Nanobody substitutions against an Immunity protein 52 domain-containing protein

The surface this nanobody covers on its target, an Immunity protein 52 domain-containing protein, is mostly helical, with a loop near the N-terminus at one edge. It presents both polar and hydrophobic side chains.

Target sequence, possibly one domain of the protein: MSITNPQVIDIWVIPTWEPSNIVLIISDHLEWGDKAQQGEHLQLLQDKINTYVAFIESGEIYTEIPGALGKSPLIRINGLYELPEQGEFFIDRAAEVLKEVGIRLEFVLDENETIRNM

Starting binder, a 125-residue VHH: DVQLVESGGGLVQAGGSLRLSCAASGFIFSSWSMYWGRQAPGKGREWVSGIRSGSGSTAYASSVKGRFTISRDNAKNTLYLQMNNLKPEDTALYYCAKFGLGYDSDGELTMDSYWGQGTQVTVSS

Predicted complex (target, then binder):
């Protein structure tokens, strides 16, 4: 599944080297394109992140992933293409505001890496 | 001041219909994805439905898909939930929510987690 399906948690993992974390992974396979396409791509990202936030804040995460109880959530975006300038600004600001509610956010350039475990 | 005020709940027989409304104020309604959730007695909150700020695309929990319809009127700052073919298991406090990432009145990306007080829906058998 991917960024184009806003209703789905794509992948989750509890890393063996950081067992206090639960990582929820967004798979972003979209190219960024021109300025208009970048804006549409960011709206898809915003919607997908909000789905993950709802999954965490509603408590569904603990029903669907019992091992997540007591762990710190990290939303990681695995993108195939480098962030454009406005994408970097969006991610930086989004990470800043999500941190205030105890949710970390990061973007990772992932050239064909789809491994569920880290 | 962010305000979310739900209305339209009540007592209804199984198979009946209700339309919930959520009046929103204090933020740029059109720039936020909006949600309906519910909480049955003794249970945690359950996500029911969401509607995107941009495309207006909708999503539903499997338990309500085909029976409930979320909609919004950005000109009236109002979110709706049309509930048809109601069942006793739909009995819950229904609340609308503004949460997640969105843009404030200054155009800045922000995170919010604001829930309305809710409106009671009781479905009798």
């Amino acid at each position: 599944m991917s960024i184009t399906n806003p209703q789905v948690i794509d992948i989750w993992v509890i890393p063996t080297w950081e067992p206090s974390n639960i990582v929820l992974i967004i798979s972003d396979h979209l190219e960024w394109g021109d300025k208009a396409q970048q804006g549409e791509h960011l709206q898809l990202l915003q919607d997908k992140i909000n789905t993950y936030v709802a999954f965490i804040e509603s408590g569904e995460i603990y029903t669907e992933i019992p091992g997540a109880l007591g762990k710190s959530p990290l939303i990681r975006i695995n993108g195939l293409y480098e962030l454009p300038e406005q994408g970097e600004f969006f991610i930086d600001r989004a990470a800043e505001v999500l941190k205030e509610v105890g949710i970390r956010l990061e973007f990772v350039l992932d050239e064909n890496e789809t491994i569920r475990n880290m | 001041d962010v305000q979310l005020v739900e209305s339209g709940g009540g007592l209804v027989q199984a198979g009946g219909s209700l339309r919930l409304s959520c009046a929103a104020s204090g933020f740029i309604f059109s720039s936020w994805s909006m949600y309906w959730g519910r909480q049955a007695p003794g249970k945690g909150r359950e996500w029911v439905s969401g509607i995107r700020s941009g495309s207006g695309s909708t999503a539903y929990a499997s338990s309500v898909k085909g029976r409930f319809t979320i909609s919004r009127d950005n000109a009236k700052n109002t979110l709706y939930l049309q509930m048809n073919n109601l069942k006793p298991e739909d009995t819950a406090l229904y609340y609308c929510a503004k949460f997640g990432l969105g843009y404030d009145s200054d155009g800045e990306l922000t995170m919010d987690s604001y829930w309305g007080q809710g409106t009671q829906v009781t479905v009798s058998s």

Numbering is sequential along each chain and follows no antibody scheme. All structures are computed, and every statement about binding is a prediction from the modeled interface, with nothing measured. Each round tests substitutions in the binder against the baseline, the best design so far.

1. What does G54I do in CDR2, where the glycine has no stable contact with the target? It is predicted to leave binding about the same, so the baseline stands. The isoleucine lies against target Q43 and D47, while binder R52 loses contact with target P6. The gain and loss may offset each other.

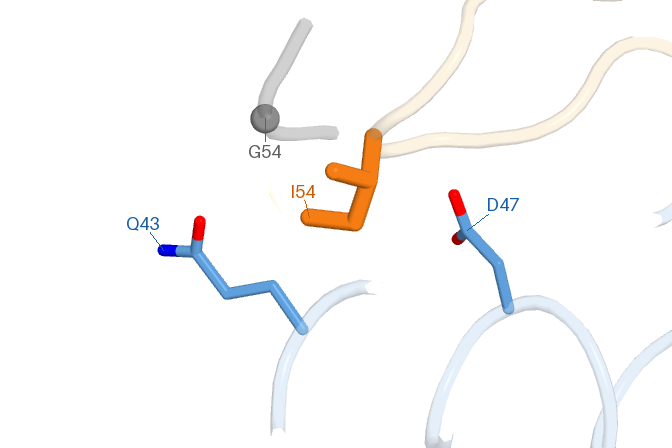
G54I beside target Q43 and D47, with the old residue in gray, the new side chain in orange and target residues in blue. In every panel, a dashed line is a polar contact in that particular model; the description keeps to bonds found in a majority of the models.

2. How does S53Y fare, replacing a CDR2 serine that hydrogen-bonds to target Q43? Predicted binding is essentially unchanged, and the serine stays. The tyrosine rests on target D47 and the binder shifts. Binder Y35 reaches target S58 and binder M111 reaches target V53 and E57, but binder R52 and F99 lose packing, so the shift seems to trade contacts evenly.

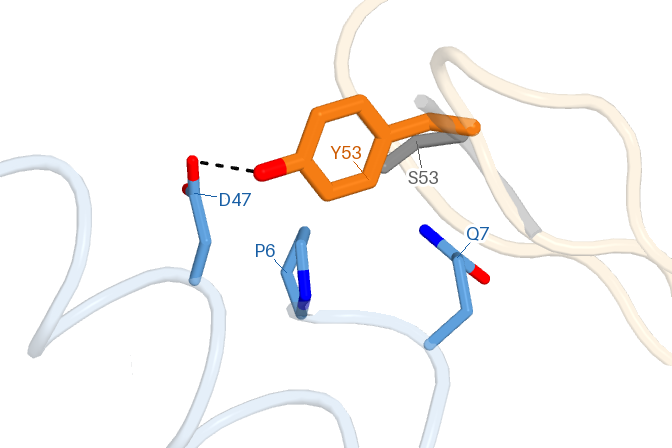
S53Y near target P6, Q7 and D47, with the old binder laid onto the new pose.

3. What follows from L101T+G102L in CDR3? Binder L101 sits against target I49, A94 and L98 and makes backbone hydrogen bonds to target Q46 and N50, while binder G102 grazes Q46. The pair is predicted to diminish binding greatly and is dropped. No reliable bound arrangement emerges. A short, polar threonine may suit the hydrophobic patch poorly, or the loop may need its flexible glycine.

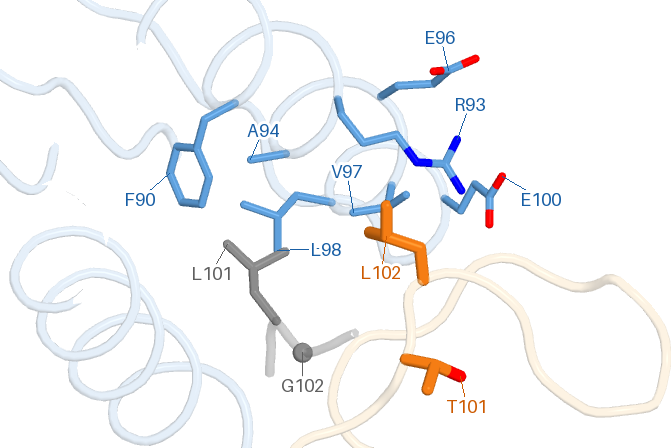
L101T+G102L laid onto the earlier pose, with target residues including F90, A94, V97 and L98.

4. What happens with S33D+R52K? Binder S33 in CDR1 only brushes target D47, whereas R52 in CDR2 forms a salt bridge with it and packs against both it and target P6. The variant is predicted to bind better and becomes the baseline. Binder K52 lies along D47 and hydrogen-bonds to its backbone and to target T51, and binder S57 gains a bond to target Q7. These bonds may outweigh the repulsion expected between the new D33 and nearby D47, though neither substitution is tested alone.

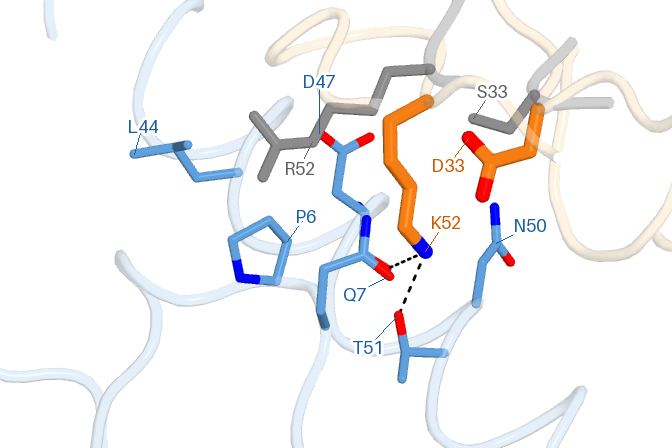
S33D+R52K with target P6, Q7, L44, D47, N50 and T51.

5. Does S55G+T58S matter, when these CDR2 residues only skim target D47 and Q7, respectively? It is predicted to diminish binding and is set aside. Neither replacement keeps a steady contact. The contacts explain little here, although an extra glycine and the loss of a branched threonine could loosen the loop.

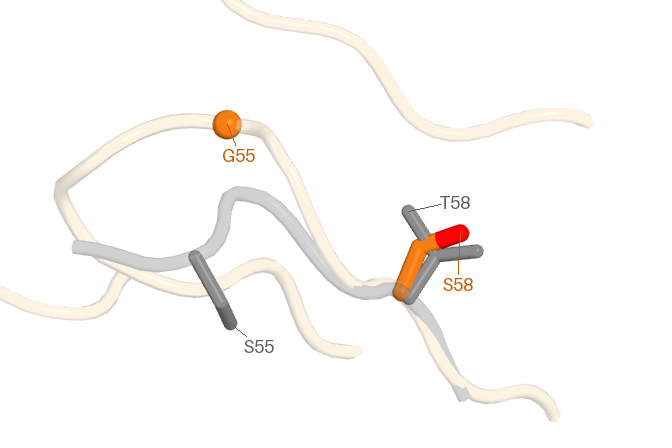
S55G+T58S with the old binder laid onto the new pose and no target residue close enough to draw.

6. What about S53K+G54L, at two CDR2 positions with no consistent target contact in this baseline? The variant is predicted to bind more weakly and is not kept. Binder K53 merely grazes target Q43, Q46 and D47, L54 finds no partner, and binder S57 loses its hydrogen bond to target Q7. The added bulk may disturb CDR2 while offering little in return.

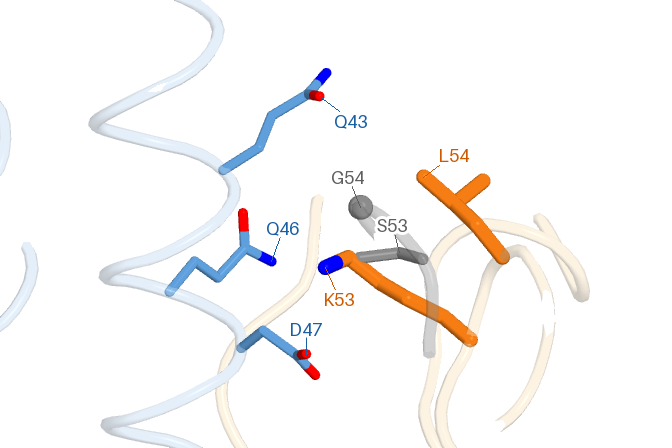
S53K+G54L beside target Q43, Q46 and D47.

7. How does F99R play out in CDR3, where the phenylalanine rests on target A54 and E57? It is predicted to boost binding and joins the baseline. The arginine makes only slight contact with E57, and binder L101 loses its packing against target L98, so the contacts do not explain the gain. A positive charge near the glutamate may help, but no salt bridge appears.

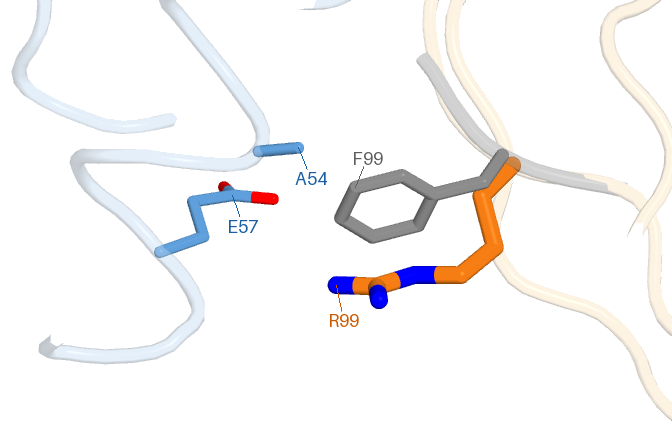
F99R beside target A54 and E57.

8. What does D33S+L109I do? Binder D33 sits near the like-charged target D47, while L109 in CDR3 covers target F90, R93 and A94 and makes a backbone hydrogen bond to R93. The variant is predicted to bind much worse, and the baseline holds. Binder S33 brushes target D47 and N50, and binder S53 gains a backbone bond to D47, but I109 loses both the A94 contact and the R93 bond. Isoleucine branches closer to the backbone and may fit badly, though removing the aspartate could also contribute.

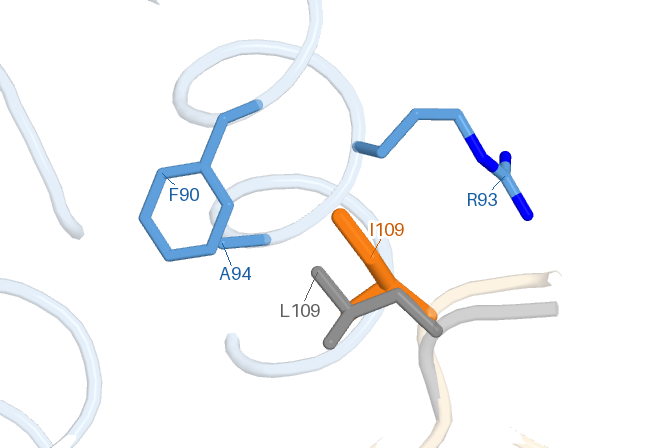
L109I beside target F90, R93 and A94.

9. What comes of G54S+R99M? In this baseline, binder G54 makes a backbone hydrogen bond to target D47, and binder R99 just reaches target E57. The pair is predicted to bind more tightly, and both substitutions carry forward. The serine meets target Q43 and hydrogen-bonds to D47, while the methionine lies across target A54 and E57. Binder D33 gains a hydrogen bond to target N50, and binder Y35 and W47 settle against target A54 and S58, respectively. This wider fit plausibly outweighs the hydrogen bonds lost by binder S31 and S55.

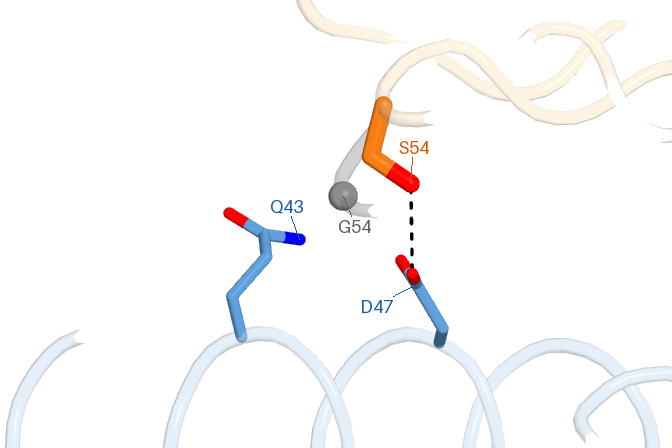
G54S beside target Q43 and D47.

10. What is the effect of Y35W, at a CDR1 tyrosine that leans on target A54? It is predicted to diminish binding sharply, so the tyrosine stays. The variant has no dependable placement on the target, leaving no contacts to interpret. The larger indole ring may simply lack room.

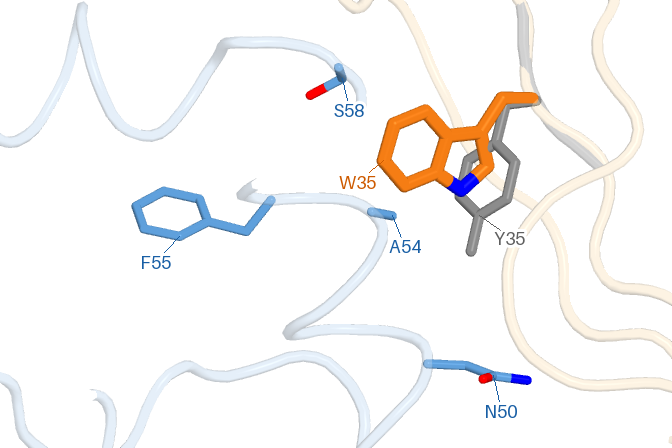
Y35W laid onto the earlier pose, with target N50, A54, F55 and S58.

11. How does K52Q+M99S compare? Binder K52 packs against target D47 and hydrogen-bonds to its backbone and to target T51, while binder M99 covers target A54 and E57. The variant is predicted to bind far more weakly and is discarded. The glutamine touches target P6 and D47 without either bond, and the serine scarcely reaches target N50 and A54. Binder S57 also loses a bond to target Q7. Lost hydrogen bonds and lost packing probably both count.

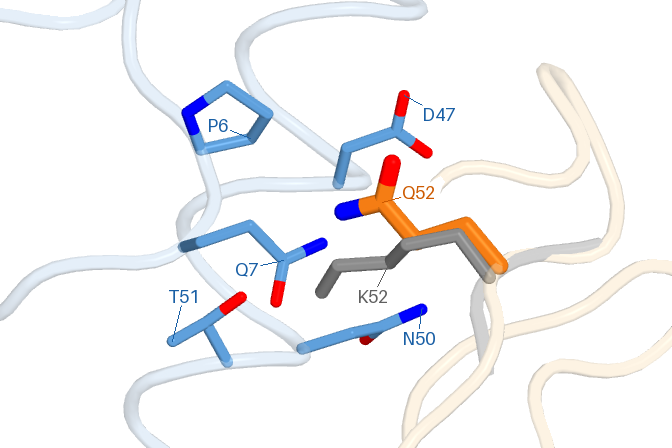
K52Q with target P6, Q7, D47, N50 and T51.

12. What does Y35F+T110S change, given that binder Y35 rests on target A54 and T110 in CDR3 grazes target V97? It is predicted to bind worse, leaving the baseline in place. Both replacements keep those contacts, but binder M111 loses touch with target L98. The missing hydroxyl or methyl group may help position neighboring residues, though the direct contacts offer no explanation.

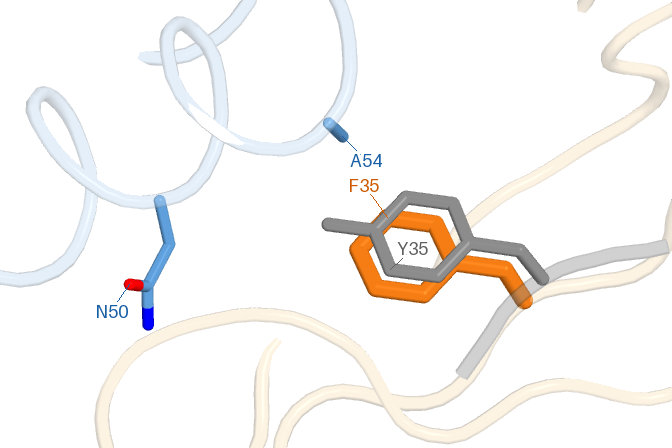
Y35F beside target N50 and A54.

13. And Y35F+M111V? Binder Y35 contacts target A54, while M111 in CDR3 spans target E57, V97, L98 and V101. This pair is predicted to bind much worse and is dropped. The phenylalanine now only brushes A54, the valine keeps the hydrophobic partners but misses E57, and binder D33 loses its bond to target N50. The steeper fall than in round 12 suggests that methionine's reach matters, although M111V is never tested alone.

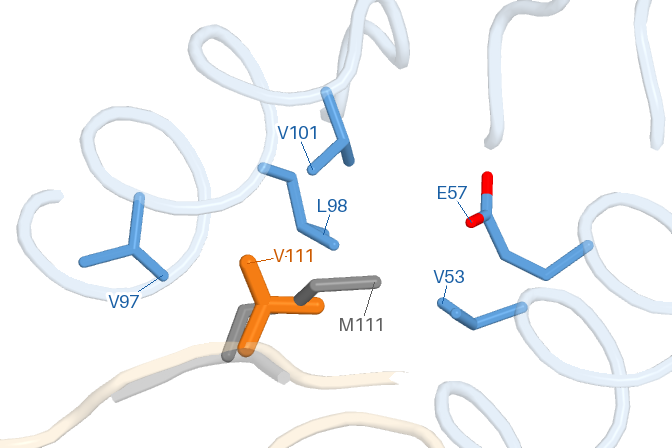
M111V with target V53, E57, V97, L98 and V101.

14. What results from S57G+G100F? Binder S57 in CDR2 bonds to target Q7 through both backbone and side chain, and G100 in CDR3 skims target N50 and V53. The pair is predicted to diminish binding greatly and is not adopted. The new glycine hardly meets Q7. The phenylalanine covers target V53, A54 and E57, but binder D33 loses its hydrogen bond and binder K52 and M99 lose packing. The ring may push its neighbors out of place while CDR2 loses an anchor.

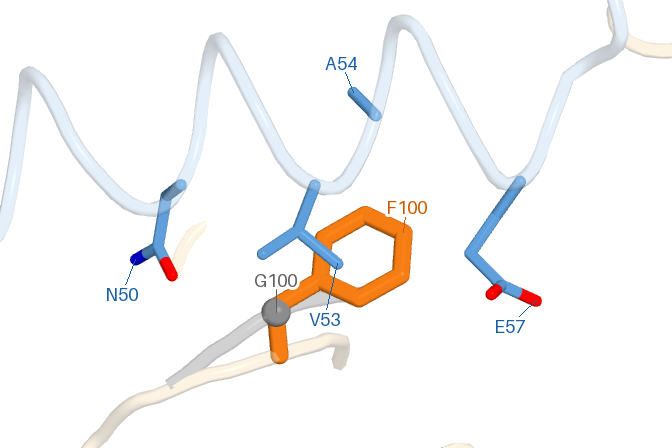
G100F beside target N50, V53, A54 and E57.

15. How does S57H+L101I fare? Binder S57 hydrogen-bonds to target Q7, and binder L101 nestles among target Q46, I49, A94 and L98. The variant is predicted to bind far more weakly, so neither substitution stays. The histidine lies against target P6 and Q7 without the bonds. The isoleucine retains the backbone bonds to target Q46 and N50 but misses A94, and binder D33, M99 and M111 also lose contacts. As in round 8, leucine's shape may matter, but the lost Q7 bonds could matter as much.

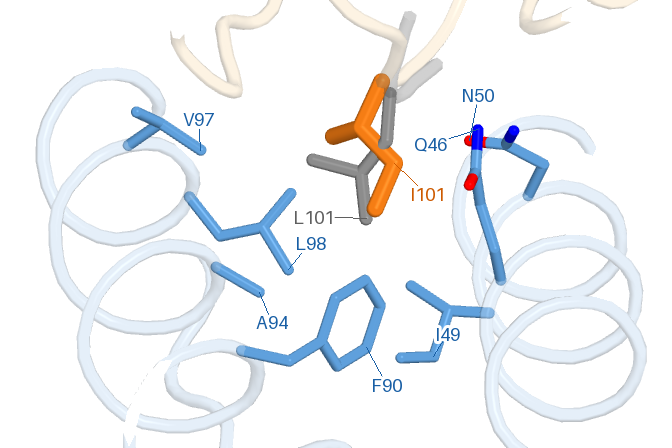
L101I with target residues including Q46, I49, N50, A94 and L98.

16. What happens with L101R+L109F? Binder L101 contacts target Q46, I49, N50, A94 and L98, and binder L109 contacts target F90, R93 and A94. The variant is predicted to bind much worse and is set aside. It yields no trustworthy bound structure. Burying a charge among hydrophobic side chains is a likely cost, and the rigid phenyl ring may add crowding.

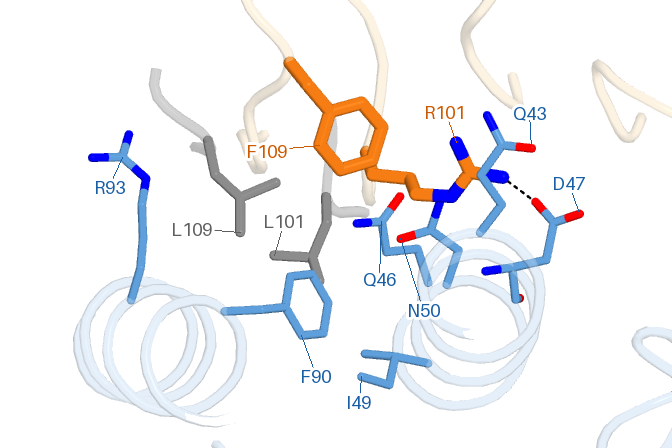
L101R+L109F with target residues including Q46, I49, N50, F90 and R93.

17. Where does M99L+T110V lead, with binder M99 lying on target A54 and E57 and binder T110 brushing target V97? Predicted binding is about the same, and the baseline is retained. The leucine keeps only A54, the valine still brushes V97, and binder L101 loses its packing against target Q46. Both positions seem to tolerate a nonpolar replacement of similar size.

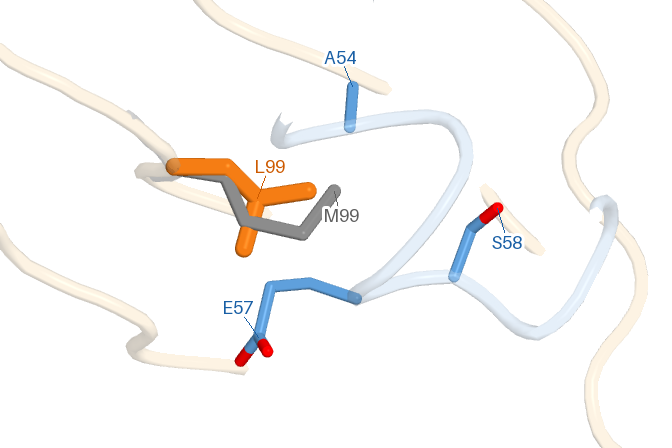
M99L beside target A54, E57 and S58.

18. What does S113R do to a CDR3 serine that hydrogen-bonds to target E57? It is predicted to make little difference to binding, and the serine remains. The arginine forms a salt bridge with E57 and touches target V101, while binder M111 loses its E57 contact. The new ion pair may only repay the interactions it displaces.

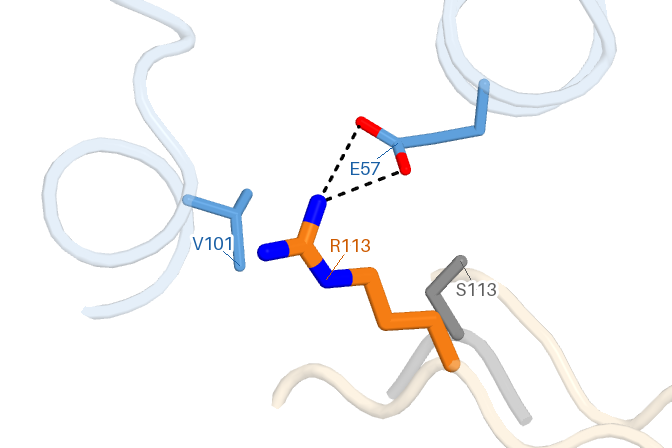
S113R beside target E57 and V101.

The best design in the series is the baseline from round 9, which differs from the start by S33D+R52K+G54S+F99M. It is predicted to bind far better than the starting binder, and its interface is modeled with confidence.

Final sequence: DVQLVESGGGLVQAGGSLRLSCAASGFIFSSWDMYWGRQAPGKGREWVSGIKSSSGSTAYASSVKGRFTISRDNAKNTLYLQMNNLKPEDTALYYCAKMGLGYDSDGELTMDSYWGQGTQVTVSS

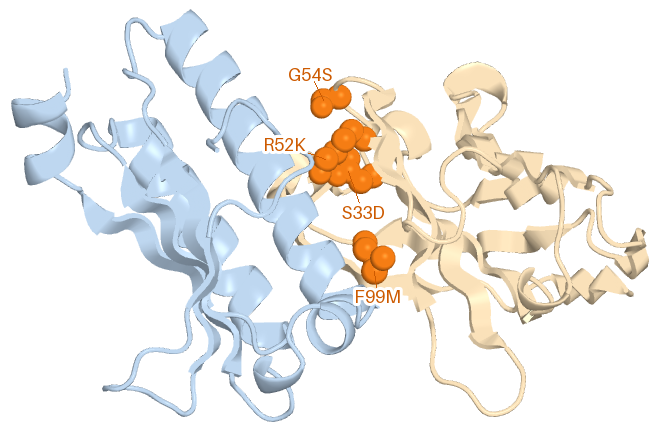
The whole final complex, with the target in pale blue, the binder in pale orange and side chains that differ from the start as orange spheres.

Against this target, the predictions favor a CDR3 that lays aliphatic side chains on the hydrophobic helical surface. Binder L101 covers target I49, A94 and L98, binder L109 covers target F90, R93 and A94, and both add backbone hydrogen bonds. Binder M111 stretches from target E57 to V97, L98 and V101. Position 99 is more permissive: arginine is favored over phenylalanine, the best design has methionine, and leucine appears comparable. Binder Y35 and framework W47 extend the packing to target A54, S58 and E60.

On the polar side, the predictions favor well-placed hydrogen bonds. These run from binder K52 to target T51 and the D47 backbone, from binder S54 to target D47, from binder S57 to target Q7, and from binder D33 to target N50 despite the nearby like charge. Binder Y103 and S113 add bonds to target Q46 and E57, respectively.

The clearest thing to avoid is tryptophan at binder position 35. With the caution that they come from paired substitutions, the predictions also disfavor replacing either L101 or L109, even with isoleucine, shortening M111, adding bulk at G100 or G102, and giving up the hydrogen bonds of K52 or S57. An added contact or salt bridge brings no predicted gain in rounds 1, 2 and 18, where another contact is lost, so judge each substitution by its effect on the whole interface.